# Reshaping a minibinder for a DUF5615 protein

The surface we are looking at is a patch of helices and loops on a DUF5615 domain-containing protein from Acidobacteriota. It comes mostly from the far end of the chain, and it mixes aromatic rings and leucines with serines and acidic side chains. A helical minibinder of 91 residues covers it.

Here is the target: MNIRFQADNDLKFGIVKAVRRREPAIAFASAQEAGLEGISDPDLLDRAASENRILVSHDRRTMLEHFRAHLAAGKSSPGVLIVSQGAPIGLVAEAIVYIWSLADPQELRNQAYYLPSLSRHVFAR

And here is our starting design: SREERRFAARVVREILSGPFEEVLKKVKNPEDIEKGLEEIEEKLEEGLRKRGVTDPKKIRLYRYYARIFFRLLVAERNEDYKEMEKILKEQ

Predicted complex (target, then binder):
Amino acid sequence: MNIRFQADNDLKFGIVKAVRRREPAIAFASAQEAGLEGISDPDLLDRAASENRILVSHDRRTMLEHFRAHLAAGKSSPGVLIVSQGAPIGLVAEAIVYIWSLADPQELRNQAYYLPSLSRHVFAR
Amino acid sequence: SREERRFAARVVREILSGPFEEVLKKVKNPEDIEKGLEEIEEKLEEGLRKRGVTDPKKIRLYRYYARIFFRLLVAERNEDYKEMEKILKEQ
């Protein structure tokens, strides 16, 4: 199974570029390419789920609230990655490549993880 | 293959999730890391034996990920982002 990603509007484009440079095989859609201007978080969560893409965002507070509401409504998601604003772009890119390479999609399903932390993912059982 | 690596990483996490936490607590200084790695490898070998794993190629792959994960955990606890990035690049 191949893990795919969607950046929200607020994600630094440098992260998308850095992931693509490191591993061109990764499907990581930018917000501009997906036409996400003006989209609400609930609609973005719905679209990302329909396209089987993990949503990648800097927005810890609002996105997580909407993610919980998405799940409470009985919907599923491939997962969400919340990226710290201050995290080095290179480290974040390597962590995303790591997840793409080694994570089981079922372990990410309906979960939210924080990057660059990998300990919660490594121990998520 | 990628599927083989994913499976190995999952098996390592299943065997070592408890041991990772236990041994990580014993690493106080950089010189403790190698002893911690040795203990992690001992716990891995015990877990693989209980699962009946005998294939040397699989055992080498499992040991590789056990060491990677432990080093990542130490680096993360130390907030050593440069070391984390270095370890991740080794893959």
């Amino acid at each position: 199974m191949n893990i795919r990603f969607q950046a929200d509007n607020d994600l630094k484009f440098g992260i998308v570029k850095a992931v693509r440079r490191r591993e061109p095989a990764i499907a990581f859609a930018s917000a501009q390419e997906a036409g996400l201007e003006g989209i609400s978080d609930p609609d973005l969560l719905d679209r990302a789920a329909s396209e089987n893409r993990i949503l990648v965002s800097h927005d810890r507070r609002t996105m997580l609230e909407h993610f919980r509401a998405h799940l409470a409504a009985g919907k599923s998601s491939p997962g969400v990655l919340i990226v710290s604003q201050g995290a080095p772009i290179g480290l974040v890119a390597e962590a995303i490549v790591y997840i793409w390479s080694l994570a089981d999609p079922q372990e990410l399903r309906n979960q939210a993880y924080y990057l660059p932390s990998l300990s919660r993912h490594v121990f998520a059982r | 293959s990628r599927e083989e690596r994913r499976f190995a990483a999952r098996v390592v996490r299943e065997i070592l999730s408890g041991p990772f936490e236990e041994v990580l607590k014993k690493v106080k200084n950089p010189e403790d890391i190698e002893k911690g790695l040795e203990e992690i490898e001992e716990k891995l070998e015990e877990g693989l034996r209980k699962r009946g794993v005998t294939d040397p190629k699989k055992i080498r792959l499992y040991r590789y990920y056990a060491r990677i994960f432990f080093r990542l955990l130490v680096a993360e606890r130390n907030e050593d982002y440069k070391e984390m990035e270095k370890i991740l690049k080794e893959q």

Every structure and binding outcome here is a computed prediction, with nothing measured in the laboratory.

Three binder helices meet the target. Helix 1 brings arginines, with Arg10 and Arg13 forming salt bridges to the target's Asp104 and Glu107. Helix 3 sets Phe69 and Leu73 against hydrophobic side chains, while its Glu76 hydrogen-bonds to two serines. Helix 4 lies across the target's Leu91 and Glu94. We compare each variant with the parent, meaning the best design so far, and every substitution is in the binder.

## 1. Ala9 to Ser

We begin in helix 1 with Ala9 to Ser, and the variant scores far below the parent. Ala9 has no consistent contact with the target, yet with serine the binder cannot be placed reliably. The contacts do not explain why one added hydroxyl matters so much.

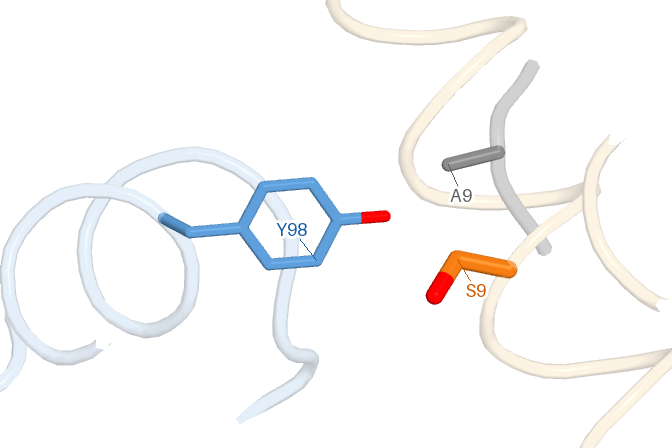
Ala9 to Ser, with the old side chain in gray, the new one in orange and the target's Tyr98 in blue. Only one of the repeated predictions is pictured each time, with dashes for its possible hydrogen bonds; the discussion ignores those that don't recur across predictions.

## 2. Arg10 to Asn and Glu85 to Ile

With Arg10 to Asn and Glu85 to Ile, we expect a much weaker binder. In the parent, Arg10 pairs with the target's Asp104, and Glu85, on helix 4, with its Arg22. Neutral replacements cannot form those salt bridges, which may be why no convincing complex emerges, although we cannot separate the two effects.

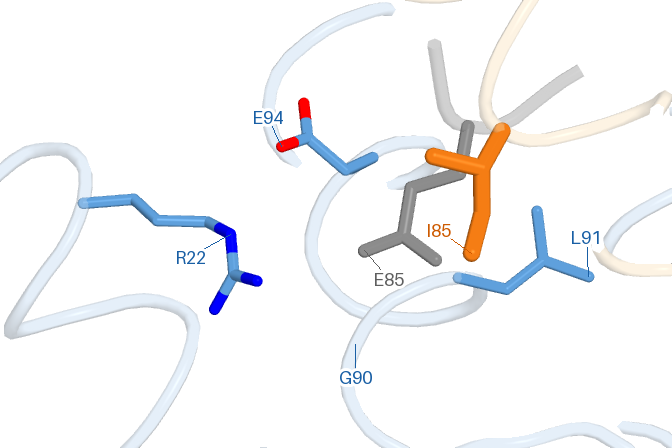
Glu85 to Ile, with the target's Arg22, Gly90, Leu91 and Glu94.

## 3. Arg5 to Phe

Arg5 to Phe, in helix 1, scores far below the parent. The arginine only grazes the target's Leu102, and with phenylalanine the binder's position becomes uncertain. Perhaps a flexible, charged side chain suits this fringe better than an oily ring, but so slight a contact tells us little.

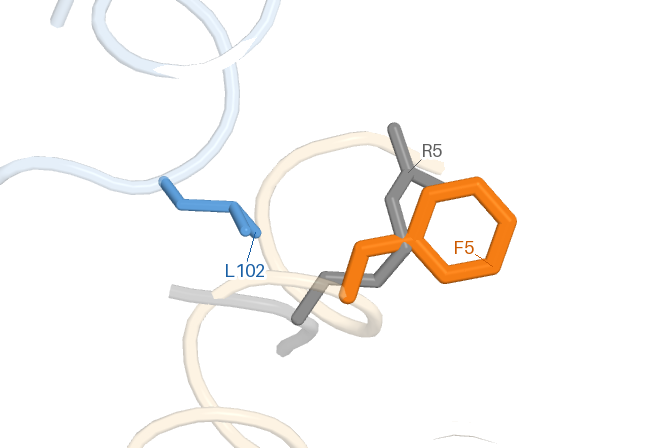
Arg5 to Phe, shown with the target's Leu102.

## 4. Tyr81 to Val

Over in helix 4, Tyr81 to Val is expected to give a weaker binder. The tyrosine rests against the target's Pro88, Leu91 and Pro116, whereas valine meets Gly86 and the binder sits differently. Aromatic rings pack well against prolines, and a short, branched side chain probably cannot span this patch.

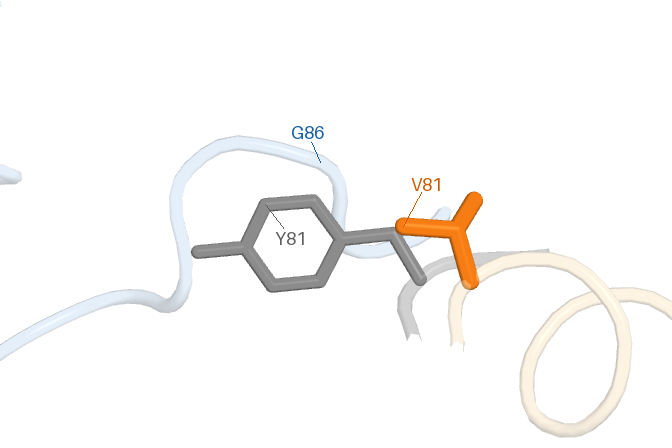
Tyr81 to Val with the target's Gly86, the old binder superimposed on the new pose.

## 5. Tyr81 to Phe and Met84 to Leu

Next come Tyr81 to Phe and Met84 to Leu, which together score far below the parent. Phe81 keeps the target's Leu91 but loses both prolines. Met84 brushes Leu91 and Pro116, and its replacement brushes only Leu91. New contacts appear elsewhere, including two with the target's Tyr98, but apparently do not compensate. Either substitution could be responsible.

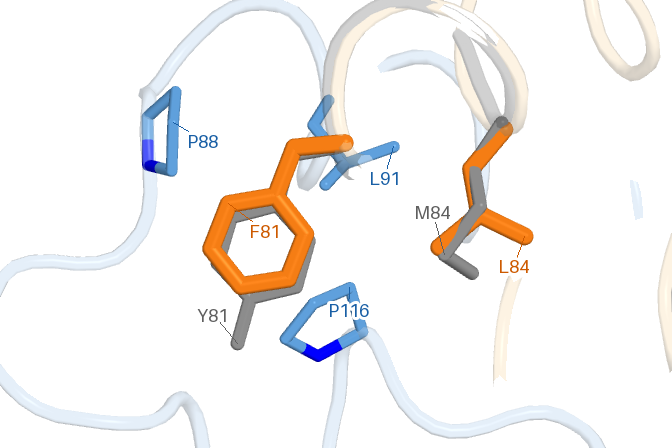
Tyr81 to Phe and Met84 to Leu, with the target's Pro88, Leu91 and Pro116.

## 6. Phe69 to Tyr and Glu76 to Gly

In helix 3, the combination of Phe69 to Tyr and Glu76 to Gly scores below the parent. Phe69 packs against the target's Tyr98 and Val122, while the more polar tyrosine merely skims Tyr98 and Leu118. Glu76 hydrogen-bonds to the target's Ser117 and Ser119 and to the backbone of Leu118 and Ser119. Glycine gives up that whole network, so both substitutions plausibly cost something.

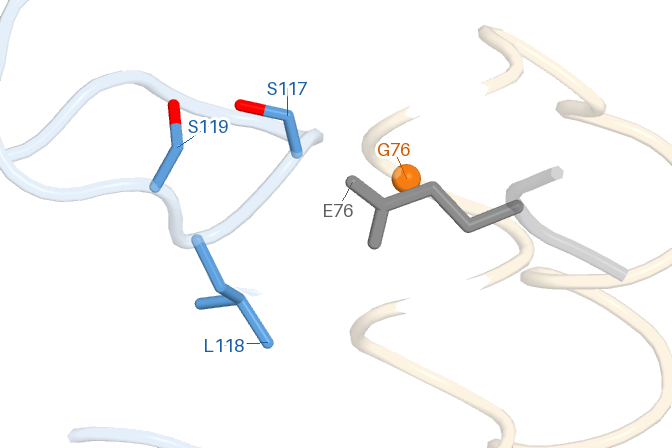
Glu76 to Gly, with the target's Ser117, Leu118 and Ser119.

## 7. Arg2 to Leu

At the start of helix 1, Arg2 to Leu scores above the parent and is carried forward. Arginine hydrogen-bonds to the target's Asn2 and leans on Trp100. Leucine drops the hydrogen bond but lies against both Trp100 and Ser101, and the binder's Phe69 now reaches the target's Leu102. A shorter, uncharged side chain may simply fit this edge better.

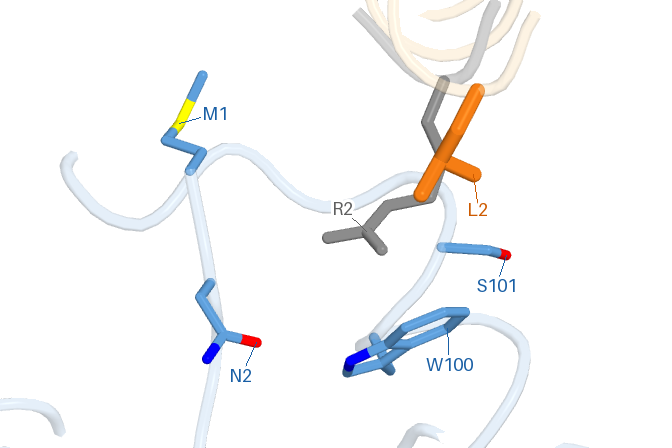
Arg2 to Leu, with the target's Met1, Asn2, Trp100 and Ser101.

## 8. Phe7 to Glu and Ile68 to Tyr

Add Phe7 to Glu and Ile68 to Tyr, and the variant is expected to be a stronger binder, so both join the parent. Position 7, in helix 1, has no lasting target contact before or after. Ile68, in helix 3, has none either, but tyrosine reaches the target's Tyr98. The binder's Gln91 also gains a hydrogen bond to Ser101 and packing against Leu102. The meeting of two aromatic rings is an attractive explanation, though no variant isolates it.

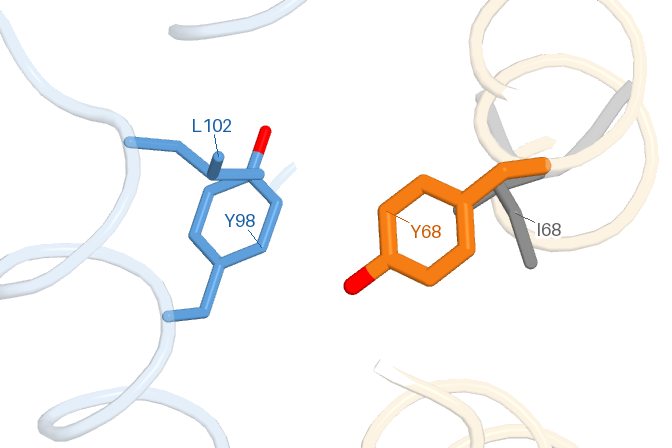
Ile68 to Tyr, with the target's Tyr98 and Leu102.

## 9. Leu72 to Phe and Lys89 to Leu

Leu72 to Phe with Lys89 to Leu scores far below this parent. On helix 3, Leu72 sits against the target's Tyr98, but the larger phenylalanine meets Leu118, which the binder's Leu88 no longer touches. Position 89, on helix 4, contacts the target's Glu94 either way. The ring may be crowding its neighbours, although we cannot rule out an effect of losing the lysine.

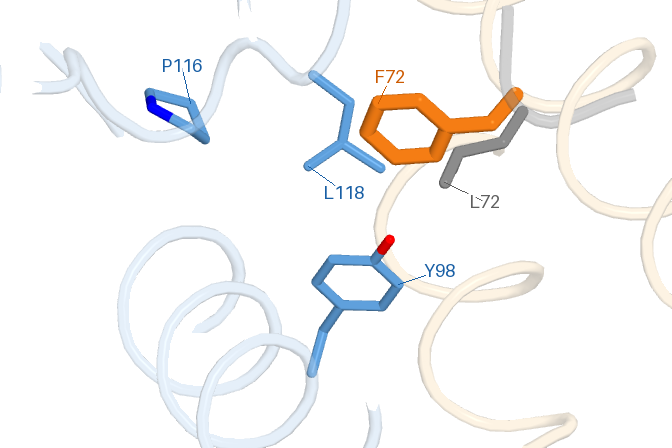
Leu72 to Phe, with the target's Tyr98, Pro116 and Leu118.

## 10. Ser17 to Asp and Glu76 to Asp

From Ser17 to Asp and Glu76 to Asp, we expect a weaker binder. Position 17, in helix 1, trades packing against the target's Arg125 for a hydrogen bond to the backbone of Ala124. Asp76 holds the target's Ser117 and the backbone of Ser119, only part of the glutamate's network. Notice also that the binder's Arg13 loses its salt bridge to Glu107. An acid one helical turn away could be diverting that arginine.

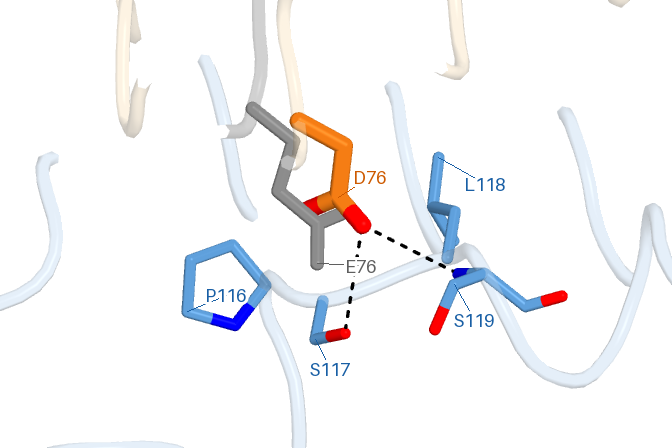
Glu76 to Asp, with the target's Pro116, Ser117, Leu118 and Ser119.

## 11. Phe20 to Ile and Leu73 to Asn

The variant carrying Phe20 to Ile and Leu73 to Asn scores far below the parent. The original residues converge from helices 1 and 3 on the target's Val122 and Phe123. With one made smaller and the other polar, no dependable binding arrangement is found, which suggests that this patch needs a substantial hydrophobic cover.

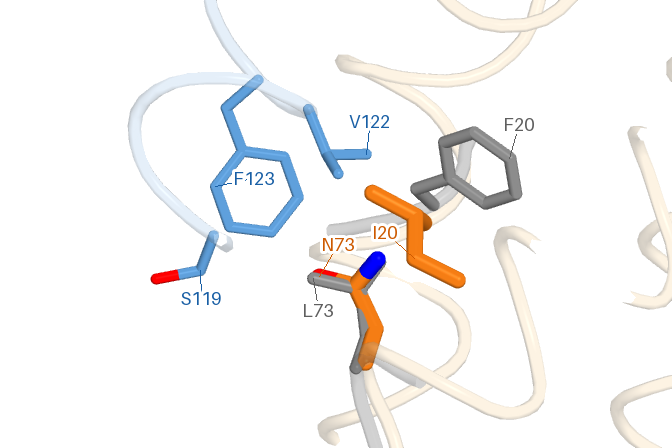
Phe20 to Ile and Leu73 to Asn, overlaid on the parent's pose, with the target's Ser119, Val122 and Phe123.

## 12. Phe69 to Trp and Leu73 to Ala

Now take Phe69 to Trp and Leu73 to Ala: the result is expected to be a much weaker binder. Tryptophan keeps the phenylalanine's partners, adds the target's Phe123 and hydrogen-bonds to Tyr98. Alanine, however, loses Val122 and Phe123 and hardly reaches Ser119, while the binder's Arg13 loses its salt bridge. Extra contacts at one position evidently need not offset losses at others.

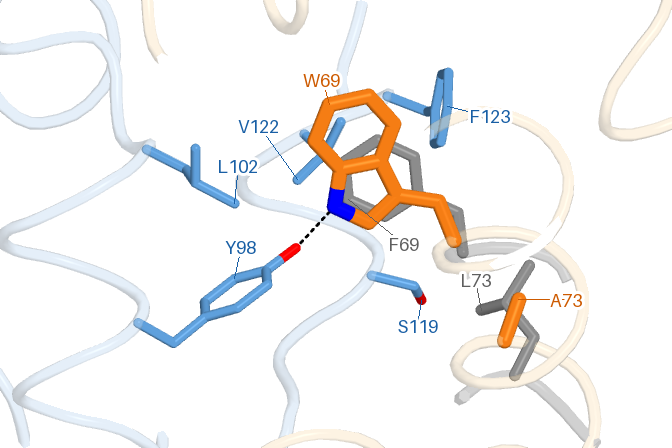
Phe69 to Trp and Leu73 to Ala, with the target's Tyr98, Leu102, Ser119, Val122 and Phe123.

## 13. Arg6 to Leu and Arg13 to His

Back in helix 1, Arg6 to Leu with Arg13 to His scores far below the parent. Arg6 hydrogen-bonds to the target's backbone at Trp100 and Ser101. Arg13 does so at His121 and Ala124, besides pairing with Glu107. Leucine's side chain cannot donate hydrogen bonds, and histidine is shorter and mostly neutral, which may explain why this variant has no clear placement on the target.

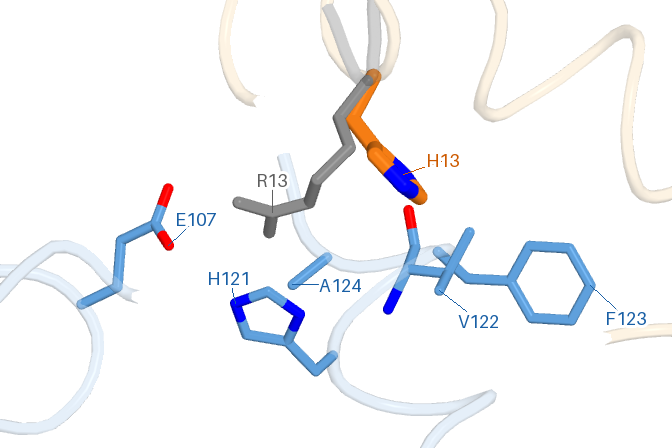
Arg13 to His, overlaid on the parent's pose, with the target's Glu107 and His121 through Ala124.

## 14. Leu2 to Gln

Leu2 to Gln scores about level with the parent, so leucine stays. Glutamine loses the packing against the target's Trp100, but remains on Ser101 and hydrogen-bonds to its backbone. Since a polar residue does about as well, the earlier gain here may owe more to removing arginine than to adding hydrophobic surface.

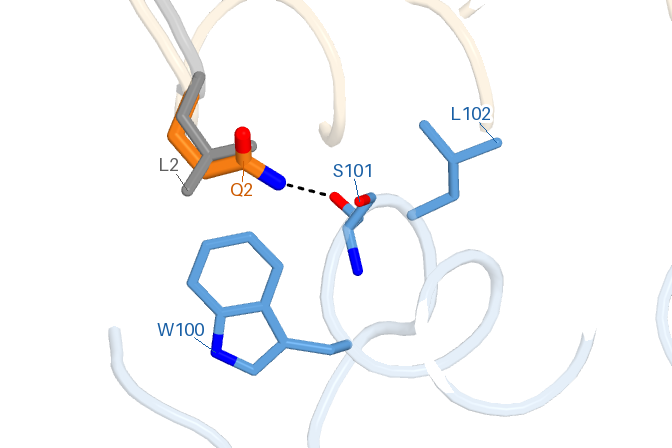
Leu2 to Gln, with the target's Trp100, Ser101 and Leu102.

## 15. Glu76 to Asp

On its own, Glu76 to Asp is expected to bind about as well as the parent, which keeps its glutamate. The shorter acid loses the side chain of the target's Ser119, yet still bonds to Ser117 and the backbone of Leu118 and Ser119. That points to Ser17 to Asp, alone or in combination, as the likely problem in variant 10.

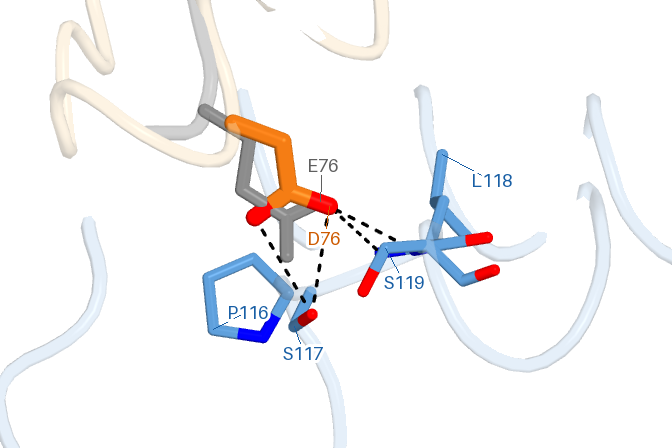
Glu76 to Asp, shown with the target's Pro116 through Ser119.

## 16. Ala9 to Ser and Asn78 to Asp

Ala9 to Ser, paired with Asn78 to Asp, scores above the parent, and both substitutions are kept. Position 9 now rests against the target's Leu102 as either alanine or serine, and position 78, in helix 3, has no regular target partner in either form. The contacts leave the gain unexplained. Remember that the same serine scored far below the starting design, so its effect seems to depend on Asp78, the intervening substitutions, or both.

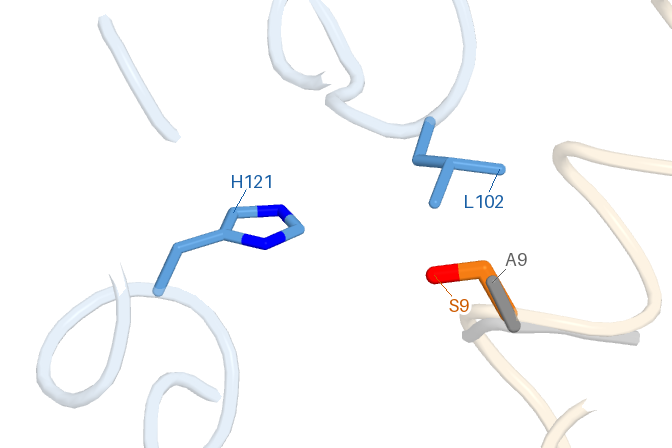
Ala9 to Ser, with the target's Leu102 and His121.

## What this target wants from a binder

Variant 16 is our best design, and it scores far above the start. It carries Arg2 to Leu, Phe7 to Glu, Ala9 to Ser, Ile68 to Tyr and Asn78 to Asp.

Here is its sequence: SLEERREASRVVREILSGPFEEVLKKVKNPEDIEKGLEEIEEKLEEGLRKRGVTDPKKIRLYRYYARYFFRLLVAERDEDYKEMEKILKEQ

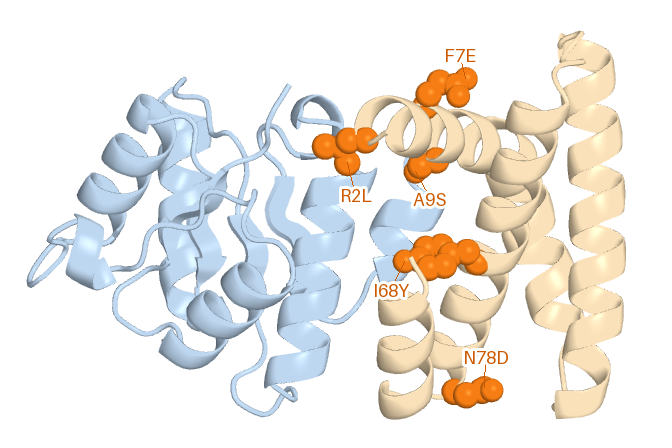
The whole final complex, with the target in pale blue, the binder in pale orange and the side chains that differ from the start as orange spheres.

The predictions favor a closely fitted hydrophobic centre. The binder's Tyr68, Phe69 and Leu72 gather around the target's Tyr98, while its Phe20 and Leu73 cover Val122 and Phe123. Around that centre, they favor arginines at binder positions 6, 10 and 13, to reach the target's backbone and acids, and either acid at 76, facing the serines. At the edges, they prefer tyrosine at 81 and an uncharged leucine or glutamine at 2.

They disfavor phenylalanine at 5 and valine at 81. With less certainty, because those substitutions come in pairs, they also argue against removing the salt bridges, enlarging Leu72, or making position 73 small or polar.